Substitutions in a nanobody against the usher protein StbC

The target is StbC, a fimbrial outer membrane usher protein from Salmonella enterica.

Target sequence, which may be a single domain of the protein: MVPYAGAIARVNFATISGKAVLISVKMPDGGIPPMGADVFNGEGTNIGMVGQSGQIYARIAHPSGSLLVRWGTGANQRCRVAYQLDLHTKEPFLYLNKICEKE

Starting nanobody, numbered sequentially along the chain: QVQLQESGGGLVQAGGSLRLSCAASGRGFNILAMGWYRQAPGKERELVATIATAFLTEYADSVRGRFTIARDNAKNTVYLQMNSLNPEDTAVYYCNAHAQSRSTGGLYEYWGQGTQVTVSS

Predicted structure:
Amino acid sequence: MVPYAGAIARVNFATISGKAVLISVKMPDGGIPPMGADVFNGEGTNIGMVGQSGQIYARIAHPSGSLLVRWGTGANQRCRVAYQLDLHTKEPFLYLNKICEKE
Amino acid sequence: QVQLQESGGGLVQAGGSLRLSCAASGRGFNILAMGWYRQAPGKERELVATIATAFLTEYADSVRGRFTIARDNAKNTVYLQMNSLNPEDTAVYYCNAHAQSRSTGGLYEYWGQGTQVTVSS
């Protein structure tokens, strides 16, 4: 358990098993999703958020899938990141560059 | 480019403590994660600890509970507090950083030159 202030989403994140992954995202127009945008896995679990430089820090348990990045309810306030991971690597963190595609 | 400068190594008695520091310098990069690896004579370099945020860390099993990694983002500096040291911790400790170029988006890995830690019985 990782106790910290303002931590409810981060406690969920900290207790999920999986490989630590750092994903740098851009949108097709070259911008980045807003800082604080929520990130959900294919099961709908909030596994993280977008940081200051378009970086997603997350633990991911499935070898492939899609992450939903969302910062509002409108269709123009979300995008998706497709990924494929080698979960059996001995590297402590995985580092990816990805495009977050509008749906 | 990113340069890494380690400090804090030295000779210490078994049961003692040391604190390693590593400062990253360079322009035009976002430092994504920093960490420590070690290499004892005749052995492969192995992970000790790495940190992206205060809530995203990894430790080797052999150091868990004894070593603590922390990062000061304002100074681009990573620290390794090493407690309850034993002779098997003797190694050269290397700072490691993963960075993204702001201009190209490229991902790069950087290494320091290493600092010796020697634990005597």

Every structure here is modelled, and every binding outcome is a prediction drawn from the modelled interface, not a measurement.

If the binder is given the substitution Thr50 to Asn, in CDR2, it will likely bind the target far worse. Thr50 rests against target Pro92 and Phe93, and with Asn the binder has no reliable placement. Asn is more polar and lacks threonine's methyl group, so it probably makes a poor partner for these two nonpolar rings.

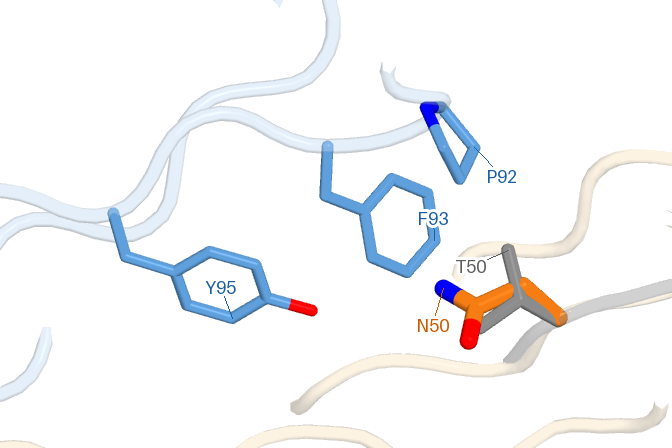
Thr50 to Asn, overlaid on the earlier pose, with the old side chain in gray, the new one in orange and target Pro92, Phe93 and Tyr95 in blue. The close-ups each come from a single predicted structure, whose polar contacts are dashed; some don't hold up in repeat predictions, and the text doesn't count them.

Following Leu32 to His, in CDR1, the target is predicted to be bound worse than by the running best, still the starting design. Leu32 lies against target Gln55 and Tyr95. His keeps the contact with Gln55 and adds a hydrogen bond to it, but loses Tyr95. The new bond apparently does not repay the lost hydrophobic contact.

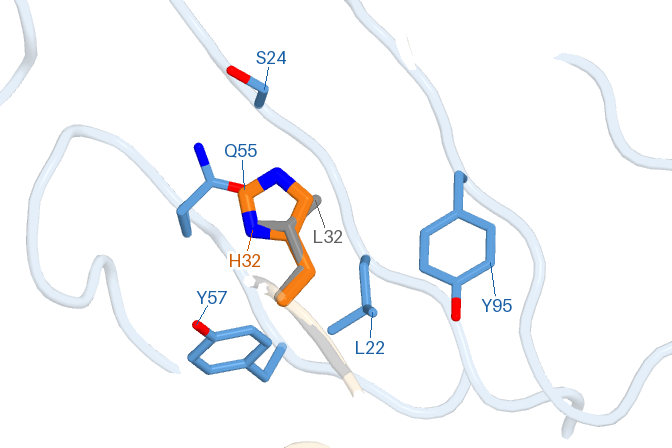
Leu32 to His, with target Gln55, Tyr57 and Tyr95.

Against the running best, the Glu58 to Arg variant loses heavily on predicted affinity. Glu58, in CDR2, forms a salt bridge with target Arg59 and touches target Pro92 and Phe93. The variant yields no trustworthy complex, plausibly because reversing the charge turns attraction to Arg59 into repulsion.

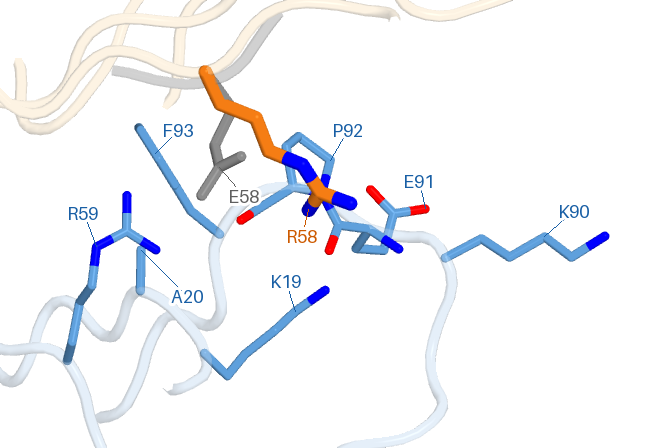
Glu58 to Arg, overlaid on the earlier pose, with target Arg59, Pro92 and Phe93.

For Leu32 to Tyr, the prediction is a large setback. The model cannot place this variant with confidence, so what becomes of leucine's contacts with target Gln55 and Tyr95 is unknown. Since His also fares worse, this CDR1 position seems to suit an aliphatic side chain better than a rigid ring bearing polar atoms.

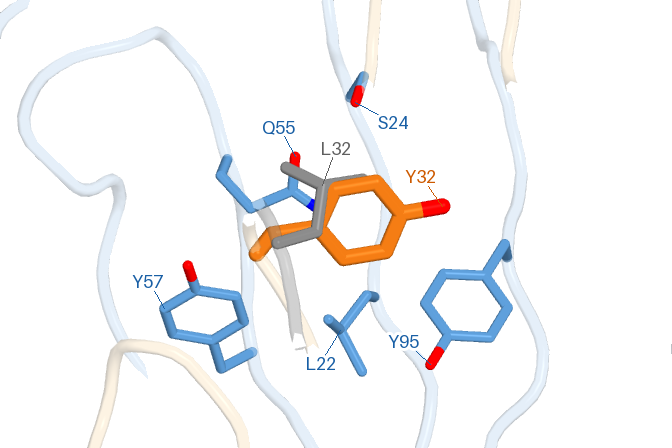
Leu32 to Tyr, overlaid on the earlier pose, with target Gln55, Tyr57 and Tyr95.

If the binder is given His98 to Asp, in CDR3, it is expected to bind far worse. His98 sits against target Tyr95, and no convincing arrangement emerges with Asp. The substitution removes a ring and puts a short, charged group beside an aromatic side chain, where shedding its water is probably costly.

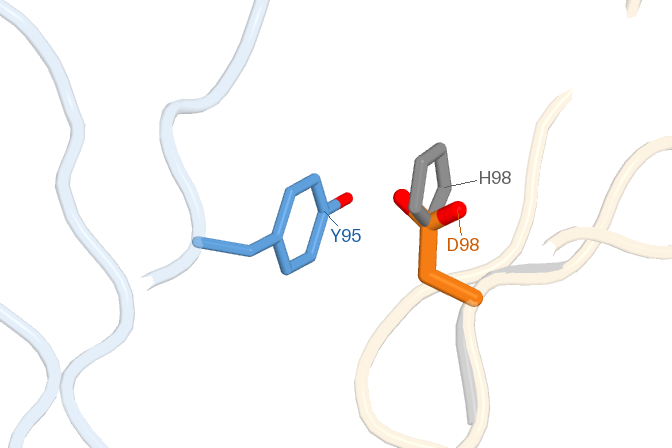
His98 to Asp, overlaid on the earlier pose, with target Tyr95.

Following Ala52 to Asp, in CDR2, predicted binding falls far below that of the running best. The methyl group of Ala52 nestles among target Leu22, Tyr57 and Phe93. The variant's own contacts are uncertain, but this largely hydrophobic patch likely offers a carboxylate little room and no compensating charge.

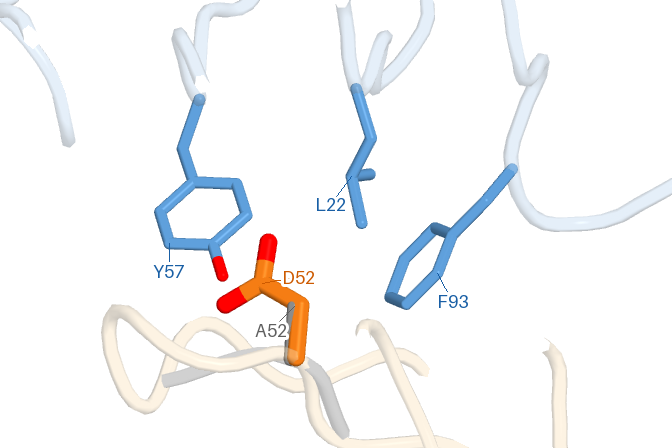
Ala52 to Asp, overlaid on the earlier pose, with target Leu22, Tyr57 and Phe93.

Against the running best, the variant combining Thr50 to Gly and Leu56 to Tyr loses by a wide margin on computed affinity. Both sit in CDR2, where Thr50 meets target Pro92 and Phe93, and Leu56 meets target Ala20, Tyr57, Arg59 and Phe93. No dependable structure results. Gly may leave a cavity and Tyr may bury an unpaired hydroxyl, but the two effects cannot be separated.

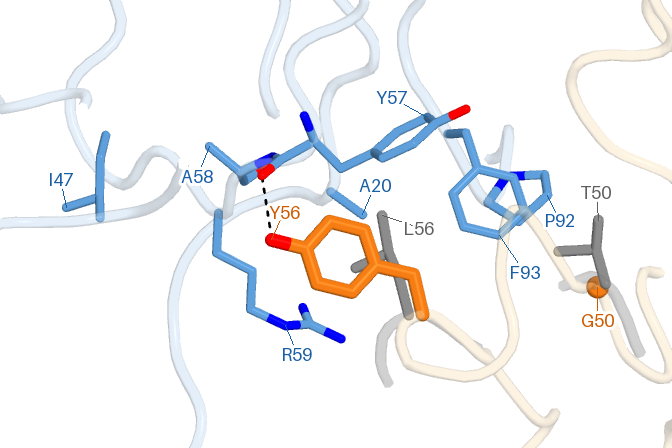
Thr50 to Gly and Leu56 to Tyr, with target Ala20, Tyr57, Arg59, Pro92 and Phe93.

For Thr50 to Arg together with Leu56 to Asp, the computed result is a large setback. Two uncharged side chains that touch target Phe93 become charged, and the binder no longer settles into a clear position. Asp might seem a good partner for nearby target Arg59, but the pair probably sacrifices too much nonpolar contact. Either substitution, or both, could be responsible.

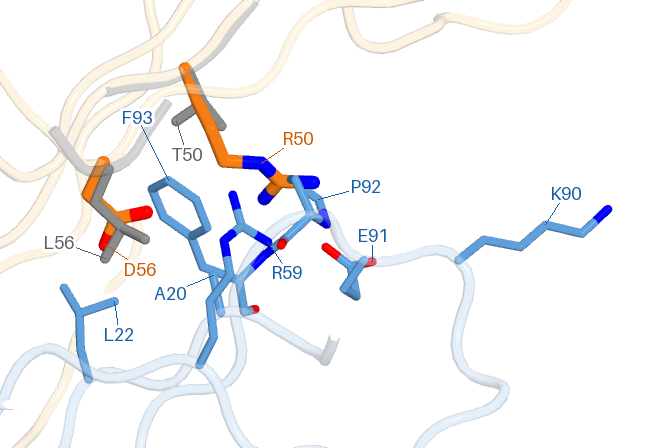
Thr50 to Arg and Leu56 to Asp, overlaid on the earlier pose, with target Ala20, Arg59, Pro92 and Phe93.

If the binder is given Phe55 to Leu, in CDR2, it is predicted to bind about as well as before. Phe55 only grazes target Phe13, and Leu makes no lasting contact, so there seems to be little to lose here. The substitution is not kept, and the starting design remains the running best.

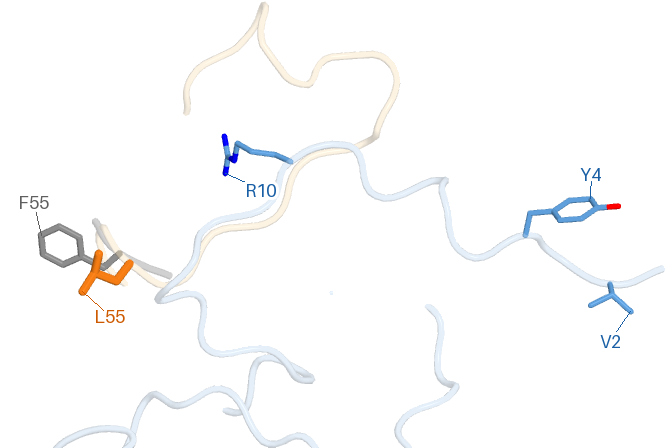
Phe55 to Leu, with target Val2, Tyr4 and Arg10.

Following Ala54 to Pro, in CDR2, the target is expected to be bound better than by the running best. Neither residue touches the target consistently, so contacts do not explain the gain. Proline restricts backbone rotation and may hold the loop in a shape suited to binding, though that is only an inference. Pro54 is carried forward.

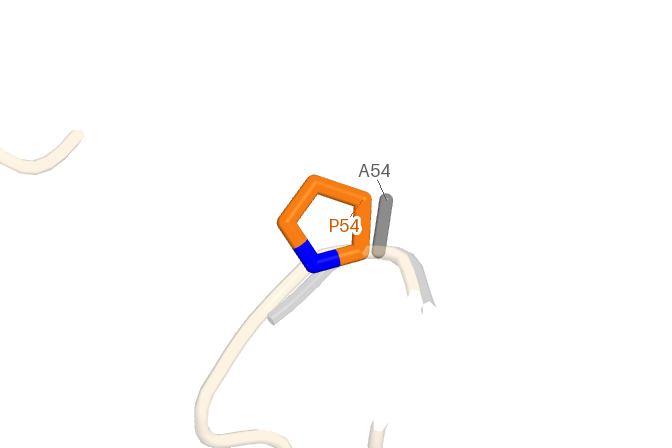
Ala54 to Pro, with no target residue near enough to be drawn.

Against the new running best, the Leu56 to Phe variant wins on predicted affinity. Like Leu, Phe touches target Ala20, Tyr57 and Phe93. It gives up contact with target Arg59 but also reaches target Phe13, Val21, Leu22 and Ala58, while binder Phe55 gains a contact with target Ile8. The broad, nonpolar ring appears to fill this hydrophobic patch more completely. The earlier Tyr56 variant carries both an extra hydroxyl and Gly50, so its loss is no verdict on aromatic rings in general. Phe56 joins Pro54 in the running best.

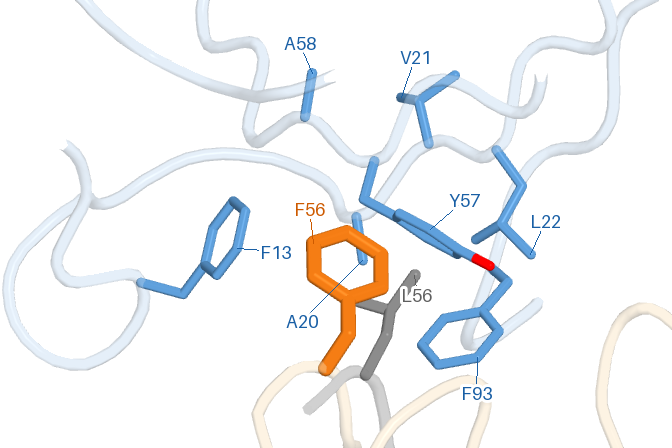
Leu56 to Phe, with target Phe13, Ala20, Val21, Leu22, Tyr57, Ala58 and Phe93.

For Ile51 to Tyr, in CDR2, the prediction is a large setback. Ile51 only brushes target Phe93, too little to explain the drop, and the variant cannot be placed reliably. In nanobodies this residue usually points into the domain's own core, so a bulky Tyr may distort the segment that presents binder Thr50 and Ala52.

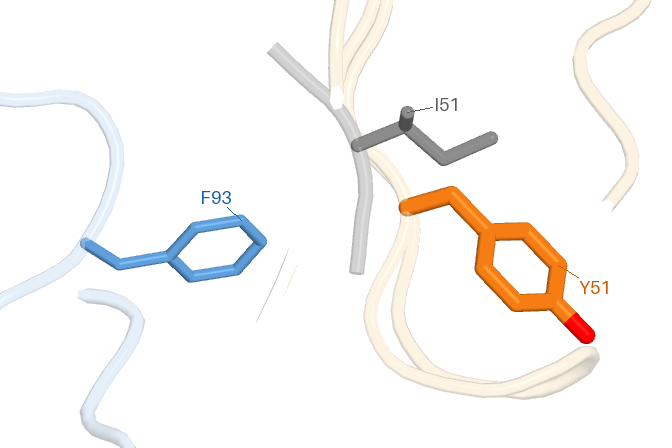
Ile51 to Tyr, with target Phe93.

If the binder is given both Thr57 to Leu, in CDR2, and Leu107 to Ile, in CDR3, it is expected to bind better. Binder Thr57 makes a backbone hydrogen bond to target Arg59, whereas Leu57 only skims Arg59 and Phe93. Leu107 touches target Tyr95, Leu96 and Asn97, and Ile107 retains just Tyr95. Elsewhere, binder His98 gains a hydrogen bond to target Tyr95, and binder Glu58 loses contact with target Pro92.

The substituted residues mostly lose contacts, so these do not explain the gain. A small shift that lets His98 engage Tyr95 may contribute, but neither substitution can be credited alone. Both enter the running best.

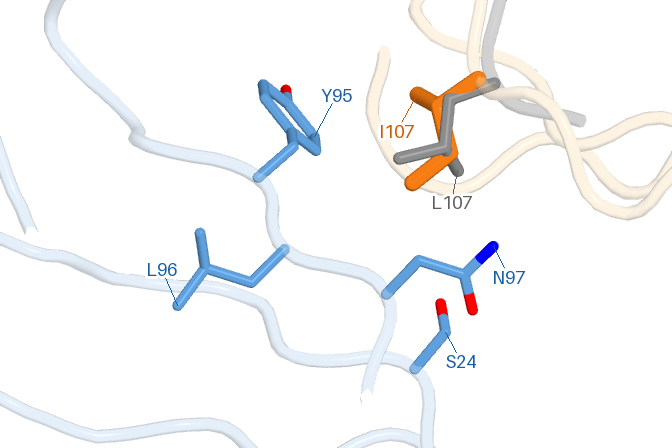
Leu107 to Ile, with target Ser24, Tyr95, Leu96 and Asn97.

Following Thr53 to Tyr, in CDR2, the target is predicted to be bound far worse than by the running best. Thr53 leans on target Tyr57, and with Tyr the model finds no convincing complex. A compact side chain already reaches the target here, so a large ring probably crowds the interface.

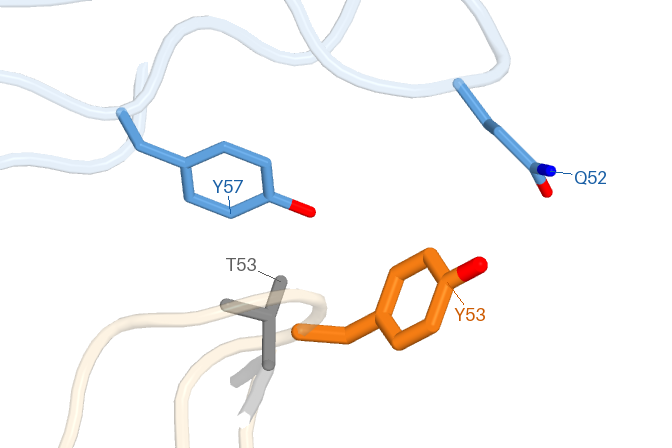
Thr53 to Tyr, overlaid on the earlier pose, with target Gln52 and Tyr57.

Against the running best, the variant with Ala33 to Phe and Phe56 to Leu loses heavily on modelled affinity. Ala33, in CDR1, is tucked against target Phe93 and Tyr95, while Phe56 covers the patch around target Ala20, Leu22 and Tyr57. The variant's position on the target is uncertain. Returning to Leu56 undoes an earlier gain, yet earlier designs form a defined interface with it. Crowding by Phe33 may therefore add to the loss, although no variant tests it alone.

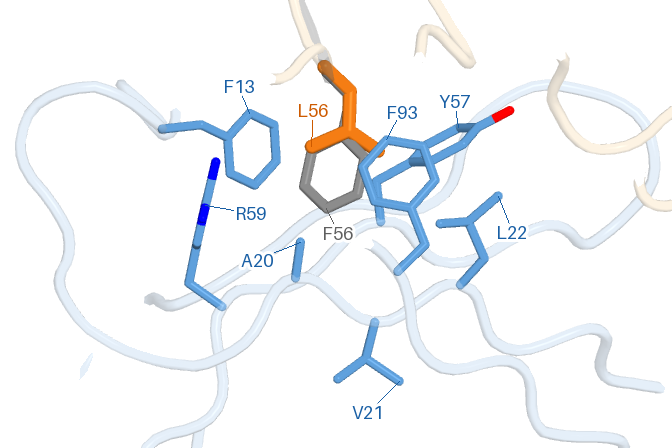
Phe56 to Leu, overlaid on the earlier pose, with target Phe13, Ala20, Leu22, Tyr57 and Phe93.

For Leu57 to Thr combined with Glu58 to Tyr, the expected result is a large setback. Binder Leu57 has only glancing contacts, while Glu58 pairs with target Arg59 and lies against target Phe93. The variant gives no dependable structure. Since Thr57 is tolerated in earlier designs and Arg58 also fares badly, the missing negative charge is the likelier cause, though this pair does not isolate it.

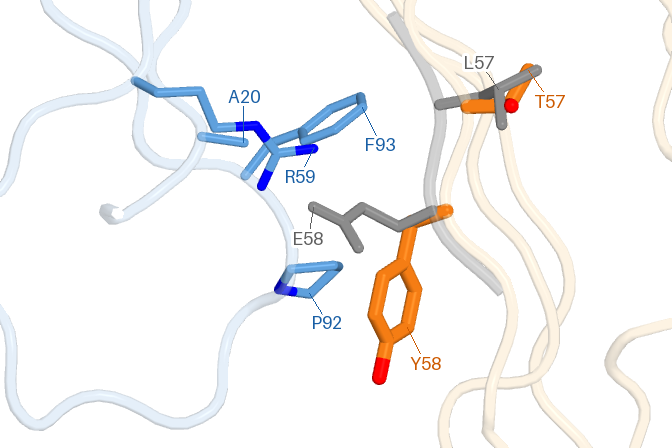
Leu57 to Thr and Glu58 to Tyr, overlaid on the earlier pose, with target Ala20, Arg59, Pro92 and Phe93.

If the binder is given Phe56 to Ile and His98 to Val, it is predicted to bind far worse. Phe56 spans the hydrophobic patch, and His98 both touches and hydrogen-bonds to target Tyr95. With both rings replaced by smaller, branched side chains, no clear binding arrangement appears. Ile probably covers less of the patch, and the Val side chain cannot hydrogen-bond, but each one's share of the loss is unknown.

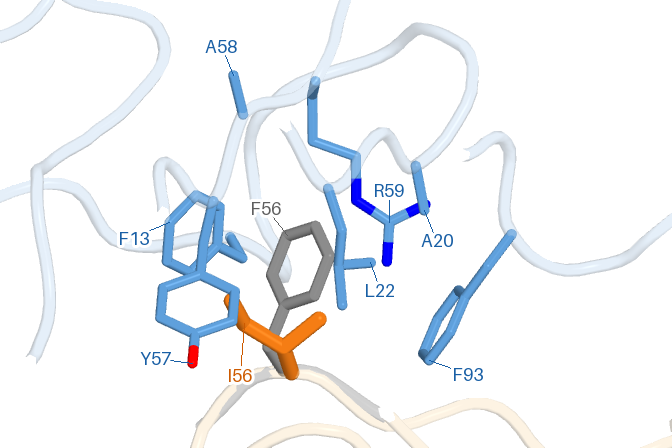
Phe56 to Ile, overlaid on the earlier pose, with target Phe13, Ala20, Leu22, Tyr57 and Phe93.

The best design overall carries Ala54 to Pro, Leu56 to Phe, Thr57 to Leu and Leu107 to Ile. It is predicted to bind far better than the starting nanobody, and its interface is modelled with confidence.

Final sequence: QVQLQESGGGLVQAGGSLRLSCAASGRGFNILAMGWYRQAPGKERELVATIATPFFLEYADSVRGRFTIARDNAKNTVYLQMNSLNPEDTAVYYCNAHAQSRSTGGIYEYWGQGTQVTVSS

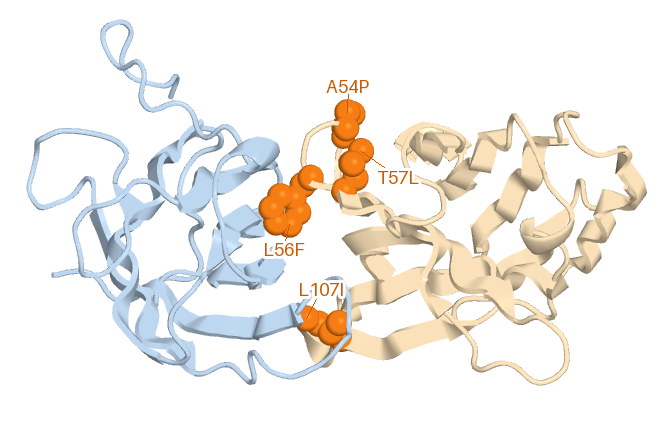
The whole final complex, with the target in pale blue, the binder in pale orange and the side chains that differ from the start as orange spheres.

The predictions favor a binder that covers the target's nonpolar surface around Tyr57, Phe93 and Tyr95 with closely fitted side chains. At binder position 56 they favor a large hydrophobic ring, with Phe reaching across to target Phe13, Ala20, Val21 and Leu22. At binder positions 50, 52 and 53, and probably 33, they favor the original small, uncharged Thr and Ala residues. Around target Tyr95, the preferred binder has aliphatic Leu32 and Ile107, along with His98, which offers both a ring and a hydrogen bond.

The favored polar contacts include a salt bridge from binder Glu58 to target Arg59. Binder Gln100 also hydrogen-bonds to target Ser24 and Asn97, and the backbone of binder Gly105 to Asn97, though no variant tests either. Also untested is a possible repulsion between binder Glu109 and target Glu91. Pro54 is worth keeping despite making no steady contact, as is Leu57 in combination with Ile107.

On the binder, the predictions argue against Asp at 52 or 98, Asn at 50, polar rings at 32, a bulky Tyr at 51 or 53, and giving up the negative charge at 58. Among the variants tried, introducing an aromatic ring is predicted to pay off only with Phe at position 56, where the target appears to have hydrophobic room to receive it.